# Fitting a nanobody to a bacterial cytidyltransferase-related enzyme

How can one binder satisfy a surface that mixes oily side chains with charges of both signs? This site on a bacterial cytidyltransferase-related enzyme poses that problem across its helices and loops, where burying nonpolar surface risks stripping water from charged groups. All structures and outcomes here are computed, and no affinity is measured.

Target sequence: MTTAITFGAFDLLHYGHLRLLARMAEMASHVIVGLATDEVIMACGKAAPFYRFEIRQEMLLHTCYVNQVLRHGSAIDGGGRVKIIQEKIDFVQSHQVNLVVMGSDWRGEYDFLKPYCDVCYLERTPDISTTKIKQQLSGAVMAD

Starting nanobody: EVQLVESGGGLVQAGGSLRLSCVASGIDISDDALAWYRQPPGNERDWVATIVGEMPTYADSVKGRFTVSRDNAKNTLYLQMNSLEPEDTATYYCWDLDYGIWGQGTLVTVSS

Modelled complex:
């Protein structure tokens, strides 16, 4: 059976996320999401996610596409840094992942996984992102 | 101030060798996942090699010719490039994958 994984925050789950997951489900019989913890998202310089990890996980598992969610970001060294790259490799190996699927905005950046499995970059859905959704909501409030 | 600084690039004849260095300052890279990428003129960056702990991995195009290593005492990542070909012409970048920063790059030109 073919197992695929994708990594991300999946905050404010939207139709762009669902289209990616749907395409993964066409390519693999078991779809895993390596879901970034709130701490990892913030450590990368981003704002705190709108939905905390447990809610983002719940929403993903209620799709018809996602079979499993892994907590991604559990390893923190004594210096406060997160060892996220080794964790990605560990997930791919321990879950016998055949394919990593990322949006094309990430092209090349997951190639370090190529020794372990296939890596595929899919064209993203245009005109949708969590950032754009947040901006539009803030603009609507301010447009009195 | 956190920086990665590559050096050792230059002009070399096909079949030749170069050793690139990437010196880190402002962070300790001893336990980090580190990588080399290259950007050929007019093209996107391509993955070259990664080292995680003591485990190196390589793109097929460089396997057997390039060797990645690190010297933790000097806070430095290396790329030994042998049997260079004109297709290896590129700007080479080091990347600390765990910290999420890139170097400024060093140009390697392989002439035939």
């Amino acid at each position: 059976m073919t197992t695929a994984i994708t990594f991300g925050a999946f905050d404010l789950l939207h139709y762009g996320h669902l289209r990616l997951l749907a395409r993964m489900a066409e390519m693999a019989s078991h779809v895993i999401v390596g879901l970034a913890t709130d701490e990892v998202i913030m450590a990368c310089g981003k704002a705190a996610p709108f939905y905390r990890f447990e809610i983002r996980q719940e929403m993903l598992l209620h799709t018809c596409y996602v079979n499993q969610v892994l907590r991604h970001g559990s390893a923190i060294d004594g210096g406060g840094r997160v060892k996220i790259i080794q964790e990605k490799i560990d997930f791919v190996q321990s879950h016998q992942v055949n394919l990593v699927v990322m949006g094309s905005d990430w092209r090349g950046e997951y190639d370090f996984l190529k020794p372990y499995c296939d890596v595929c970059y899919l064209e993203r859905t245009p005109d949708i992102s969590t950032t754009k959704i947040k901006q539009q909501l803030s603009g609507a409030v301010m447009a009195d | 101030e956190v920086q990665l600084v590559e050096s050792g690039g230059g002009l070399v004849q096909a079949g030749g060798s170069l050793r690139l260095s990437c010196v880190a300052s402002g962070i300790d890279i001893s336990d980090d996942a580190l990588a080399w990428y290259r950007q050929p003129p007019g093209n996107e960056r391509d993955w070259v090699a990664t080292i995680v702990g003591e485990m190196p991995t390589y793109a097929d195009s460089v396997k057997g010719r390039f060797t990645v290593s690190r010297d933790n005492a000097k806070n430095t990542l290396y790329l030994q490039m042998n049997s260079l070909e004109p297709e290896d012409t590129a700007t080479y970048y080091c990347w600390d994958l765990d910290y999420g920063i890139w170097g400024q790059g060093t140009l390697v030109t392989v002439s035939s």

Numbering is sequential along each chain and follows no antibody scheme. Every mutation is in the nanobody, and each mutant is built on and compared with the current lead, initially the starting design.

## D98Y

CDR3 residue D98 rests against target K83 and hydrogen-bonds to the target's I84 backbone. What happens when an aromatic ring replaces the acid?

Result: The mutant is predicted to stabilize the complex and becomes the current lead. Y98 packs on target C44 and R81, while binder D31 moves its backbone hydrogen bond from target K83 to V82. Broader packing may explain the gain.

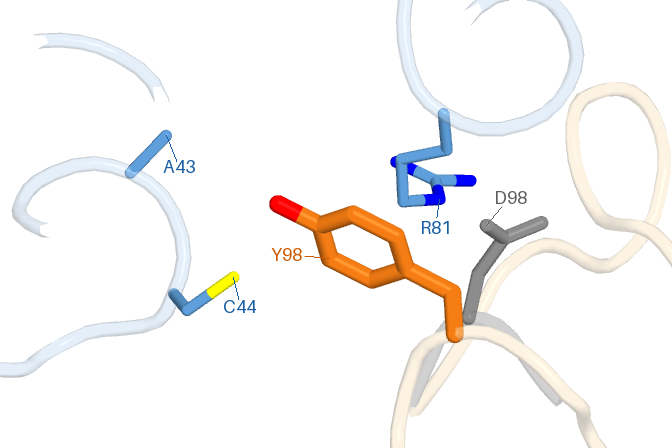
D98Y near target A43, C44 and R81, with the old side chain gray, the new one orange and target residues blue. Here and below, any dashes link polar atoms that lie close in one sampled model; the discussion ignores those that don't recur across predictions.

## T50L and T57H

In CDR2, T50 packs on target F112, and T57 grazes target P115 and Y116. How do larger side chains fare?

Result: The pair is predicted to destabilize the complex greatly. No reliable binding arrangement emerges. Crowding is possible, but neither mutation is isolated.

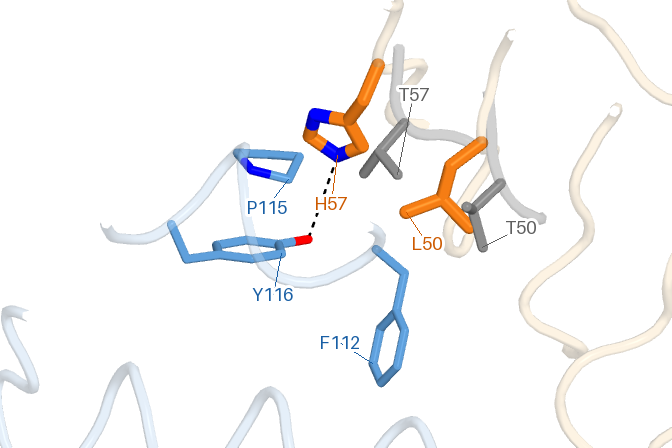
T50L and T57H with target F112, P115 and Y116.

## G53N

G53 in CDR2 lightly touches target V82. What does adding an amide side chain do?

Result: This mutation is predicted to stabilize the complex and joins the current lead. N53 only brushes target V82 and Q86, too little to explain the gain clearly.

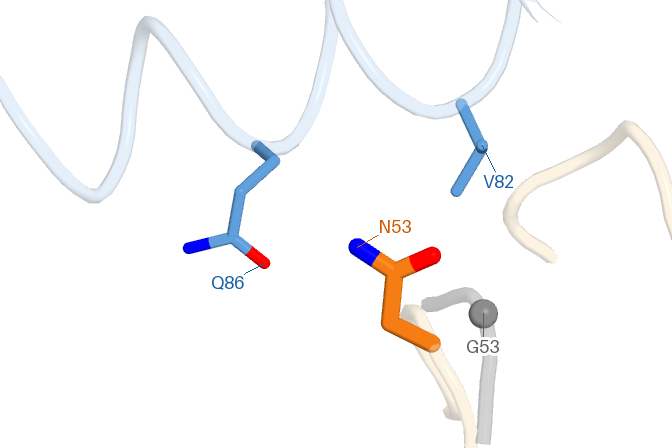
G53N beside target V82 and Q86.

## T50G and Y98E

Binder T50 contacts target F112, while Y98 lies against target C44, R81 and I84. What follows from removing one side chain and making the other acidic?

Result: Strong destabilization is predicted, and the binder finds no convincing placement. Either position could have lost useful packing.

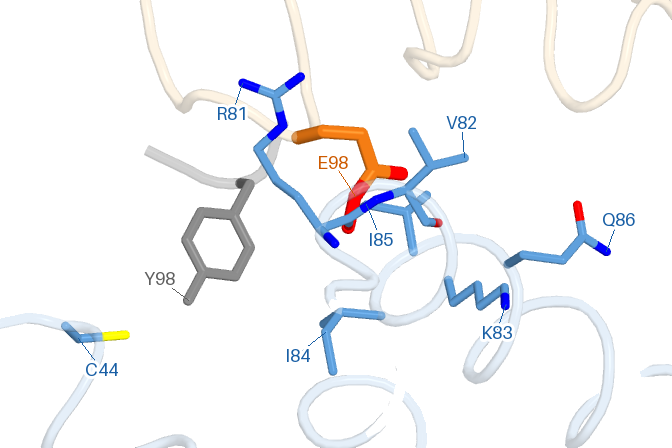
Y98E, one of the two mutations, near target C44, R81, K83 and I84.

## D31Q and A33W

In CDR1, D31 forms a salt bridge with target R81 and a backbone hydrogen bond with target V82. A33 packs on target I85. How does the loop respond to less charge and more bulk?

Result: The mutant is predicted to destabilize the complex severely, leaving its geometry uncertain. A lost salt bridge or a crowded tryptophan could be responsible.

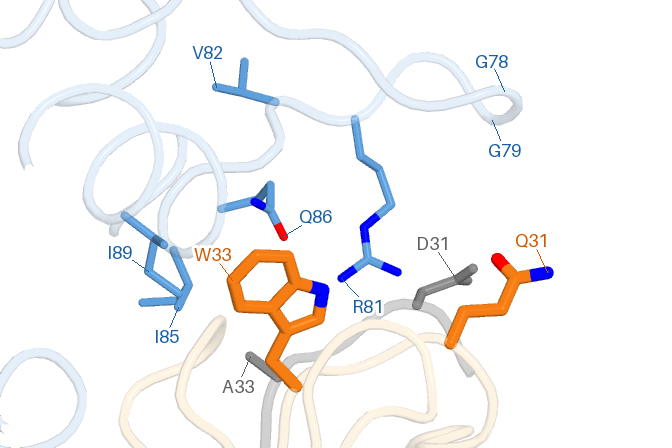
D31Q and A33W near target R81, V82 and I85.

## V52Y

V52 in CDR2 packs against target Q86. How does tyrosine compare?

Result: The model predicts a large destabilization and offers no dependable pose. The ring may be too big to sit against this helix.

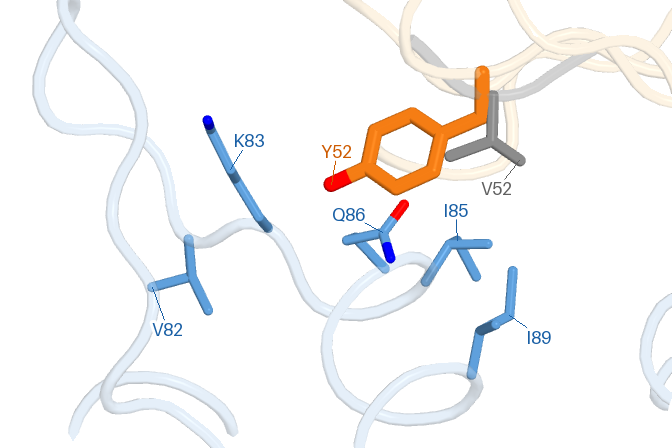
V52Y near target V82, I85, Q86 and I89.

## Y98E

Binder Y98 contacts target C44, R81 and I84. What does glutamate do by itself?

Result: Predicted stability is essentially unchanged, and the current lead stays. E98 packs on target K83 and I85 and hydrogen-bonds to the I84 backbone, while binder D32 gains a salt bridge with target K83. These contacts seem to replace those lost, which points to T50G as the likelier problem in the earlier pair.

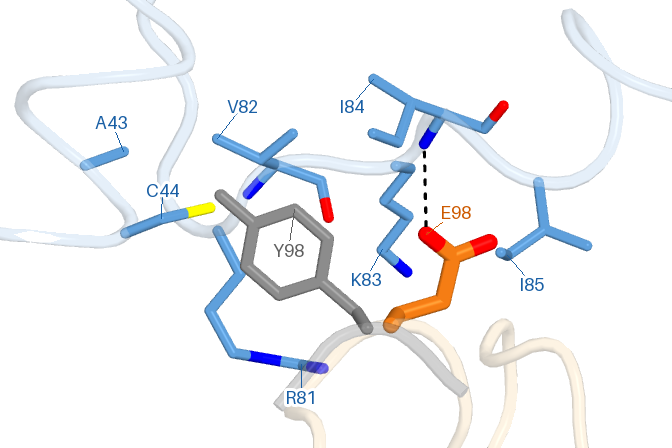
Y98E with target C44, R81, K83, I84 and I85.

## N53M and Y98A

Binder N53 skims target V82 and Q86, and Y98 covers target C44, R81 and I84. What if the first grows more hydrophobic and the second shrinks?

Result: Together they are predicted to destabilize the complex sharply. With no trustworthy pose, the cause cannot be assigned.

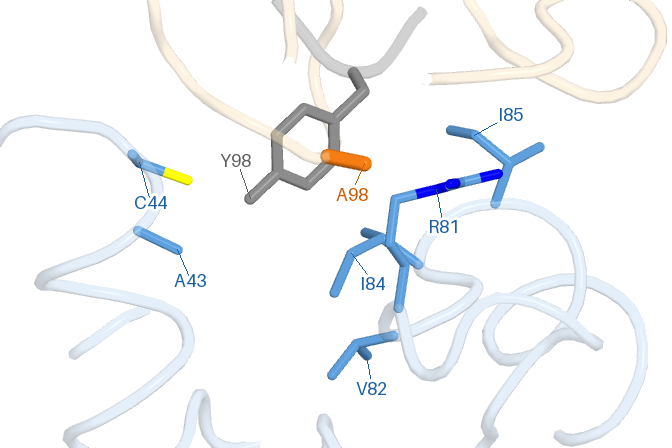
Y98A, one of the two mutations, near target C44, R81 and I84.

## T50E

Binder T50 sits against target F112. How does a charge fare there?

Result: A major destabilization is predicted, with no settled binding mode. Burying a carboxylate against phenylalanine is probably costly. Since mutants containing leucine or glycine here also fare badly, size may matter too.

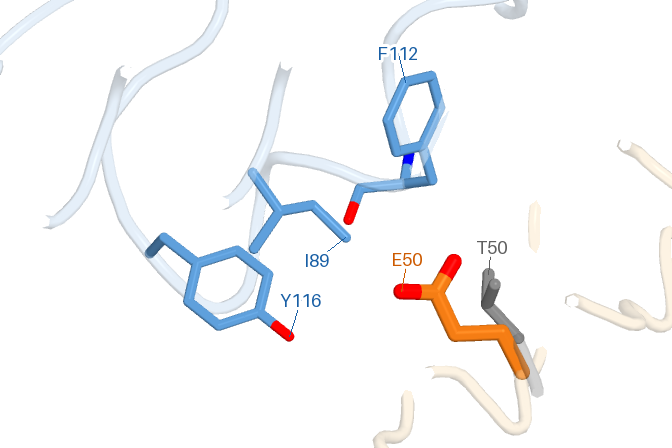
T50E near target I89, F112 and Y116.

## Y98R and Y99W

Both CDR3 tyrosines touch target R81, and Y98 also reaches target C44 and I84. What do arginine and tryptophan change?

Result: They are predicted to destabilize the complex greatly, and placement becomes unreliable. Repulsion from target R81 and excess bulk are both plausible causes.

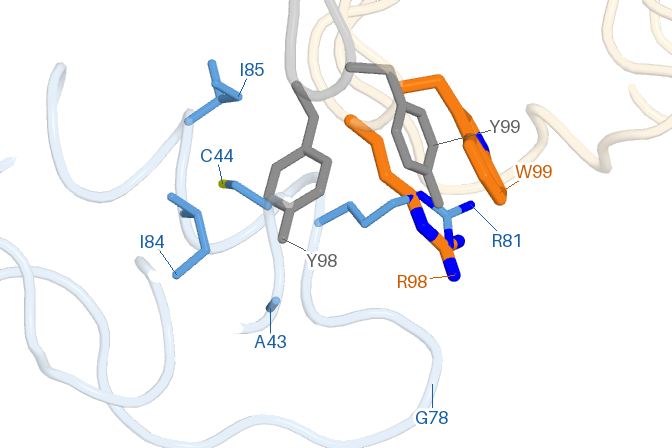
Y98R and Y99W, overlaid on the earlier design's pose, near target C44, R81 and I84.

## Y98D and Y99R

The same tyrosines, packed around target R81, become an acid and a base. What is the net effect?

Result: Predicted stability stays about level, so the current lead is kept. R99 lies near the like charge of target R81, but D98 forms a salt bridge with target K83 and a hydrogen bond to the target's I85 backbone. These effects may cancel.

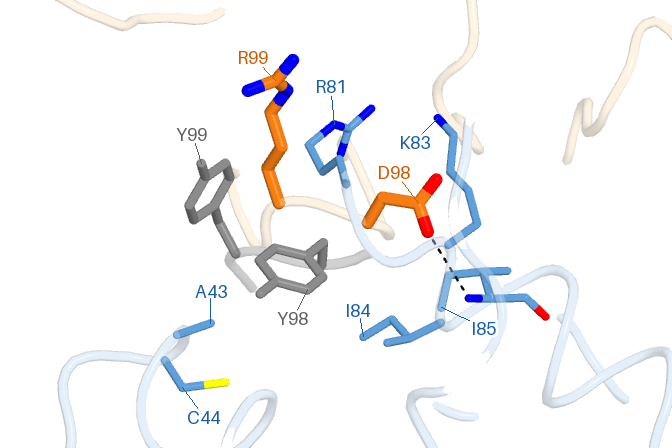
Y98D and Y99R with target R81, K83 and I85.

## Y99R

Binder Y99 packs on target R81. What does arginine do with Y98 left in place?

Result: Alone, it is predicted to destabilize the complex strongly. R99 presses against target R81, and Y98 loses contact with target C44. Charge repulsion is the likely cost, one that D98 apparently offsets in the previous mutant.

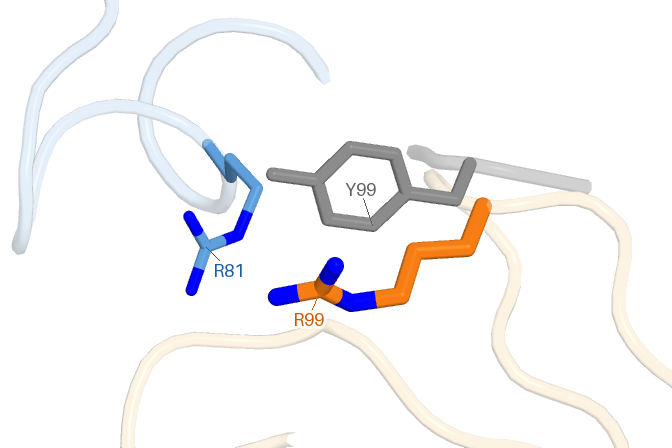
Y99R beside target R81.

## D31S

Binder D31 pairs with target R81 and bonds backbone to backbone with target V82. How does a small, neutral hydroxyl compare?

Result: The predicted destabilization is large, and no credible pose remains. This single mutation suggests that the acid helps position CDR1 beside target R81.

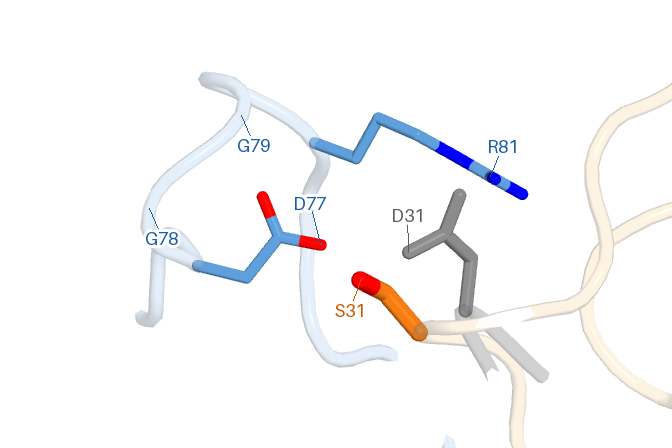
D31S near target D77, G78, G79 and R81.

## A33L and Y98V

Binder A33 touches target I85, while Y98 meets target C44, R81 and I84. What do branched aliphatic residues bring?

Result: This mutant is predicted to destabilize the complex severely and has no well-defined pose. As with A33W, position 33 may lack room, although neither enlargement is tested alone.

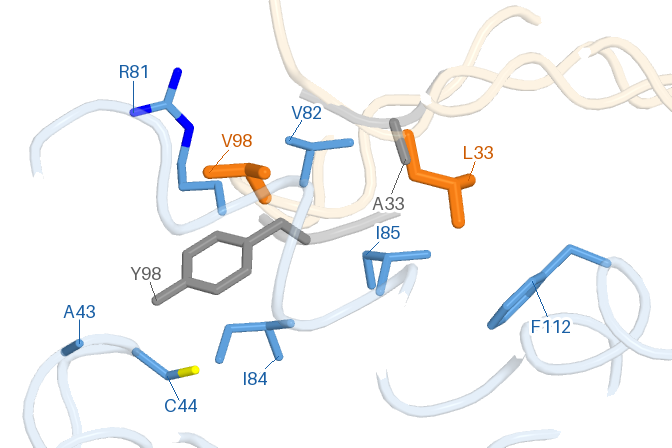
A33L and Y98V, overlaid on the earlier design's pose, near target C44, R81 and I85.

## D31G and L97R

Binder D31 makes its salt bridge with target R81, and L97 in CDR3 packs on target I85 and F112. What happens when one loses a charge and the other gains one?

Result: Strong destabilization is predicted, without a reliable pose. Given D31S, losing the acid could suffice, though arginine is also a poor chemical match for two nonpolar neighbors.

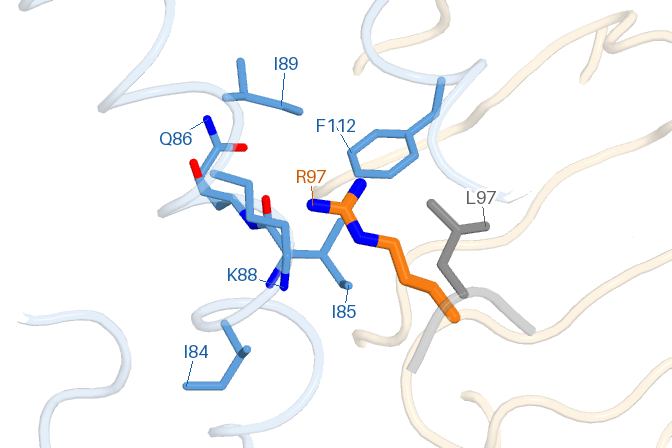
L97R, one of the two mutations, overlaid on the earlier design's pose near target I85 and F112.

## W95F and Y99L

In CDR3, W95 packs on target E109 and Y99 on target R81. How do smaller hydrophobic residues fare?

Result: The pair is predicted to stabilize the complex, and both enter the current lead. F95 and L99 keep the same partners, while Y98 gains contact with target I85. The loop may settle more snugly, but the credit cannot be divided.

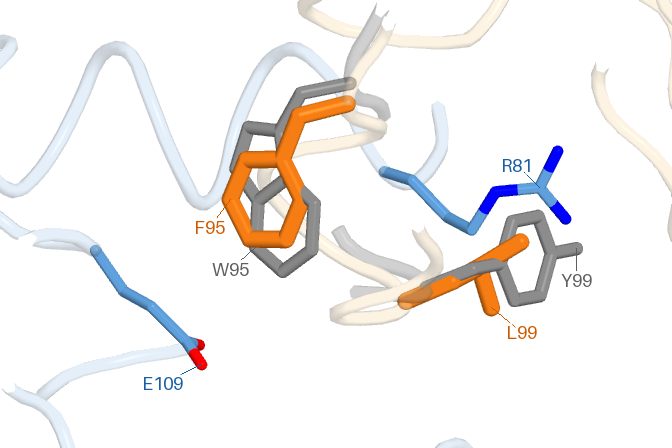
W95F and Y99L with target E109 and R81.

## I27L and T57H

I27 in CDR1 grazes target R81, and T57 in CDR2 packs on target P115. What do leucine and histidine change?

Result: The mutant is predicted to destabilize the complex greatly. L27 still grazes target R81, while H57 trades the P115 packing for a hydrogen bond to target Y116. Both mutants containing T57H fare poorly, which casts suspicion on it without isolating it.

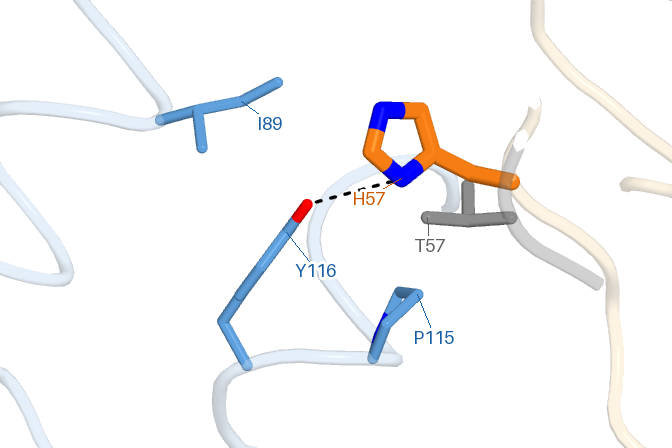
T57H, one of the two mutations, near target I89, P115 and Y116.

## Y98A and G100R

In CDR3, Y98 packs on target C44, R81, I84 and I85, while G100 just reaches target E109. What comes of shrinking one and giving the other a long, basic side chain?

Result: These mutations are predicted to stabilize the complex, and both are kept. R100 forms a salt bridge with target E109, packs on W106 and hydrogen-bonds to the D105 backbone, despite lying near the target's positive K46. A98 still touches target R81 and I85, and L99 picks up target C44. The arginine's contacts are a plausible explanation, but its contribution is not isolated.

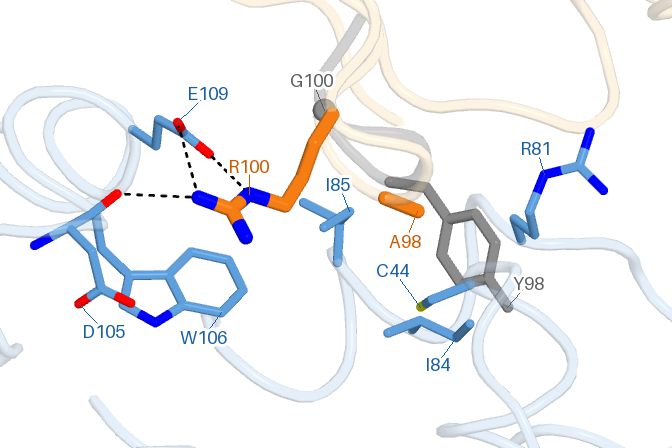
Y98A and G100R with target R81, I85, D105, W106 and E109.

## What the target asks of a binder

The best design carries G53N, W95F, D98A, Y99L and G100R relative to the start. It is predicted to form a much more stable complex, with a confidently modelled interface.

Final nanobody: EVQLVESGGGLVQAGGSLRLSCVASGIDISDDALAWYRQPPGNERDWVATIVNEMPTYADSVKGRFTVSRDNAKNTLYLQMNSLEPEDTATYYCFDLALRIWGQGTLVTVSS

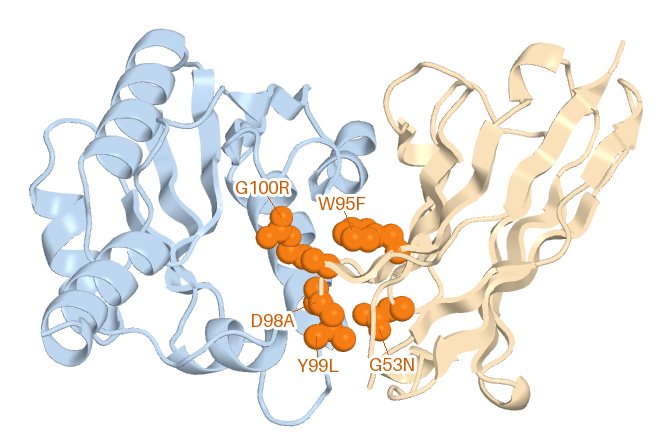
The final complex, with the target pale blue, the binder pale orange and side chains that differ from the start shown as orange spheres.

The predictions favor compact, uncharged residues against the target's helices: binder A33 on I85, T50 on F112, V52 on Q86, N53 on V82 and T57 on P115. Binder L97 spans target I85 and F112. Framework W47 covers target D111, F112 and P115, and framework Y37 hydrogen-bonds to the target's G108 backbone, although neither framework residue is varied.

Around target R81, the predictions favor keeping binder D31 and D32. In the final model D32 makes the salt bridge, while D31 binds through its backbone. Binder L99 supplies nonpolar packing against target C44 and R81, and position 98 accepts aromatic, acidic or small residues depending on its neighbors. By target E109, the favored design has phenylalanine at 95 and arginine at 100.

The clearest things to avoid in the binder are a charge at 50, a bulky ring at 52, loss of the acid at 31 and an uncompensated positive charge at 99. Enlarging 33 or 57, or charging 97, also looks unfavorable, though that evidence comes only from paired mutations.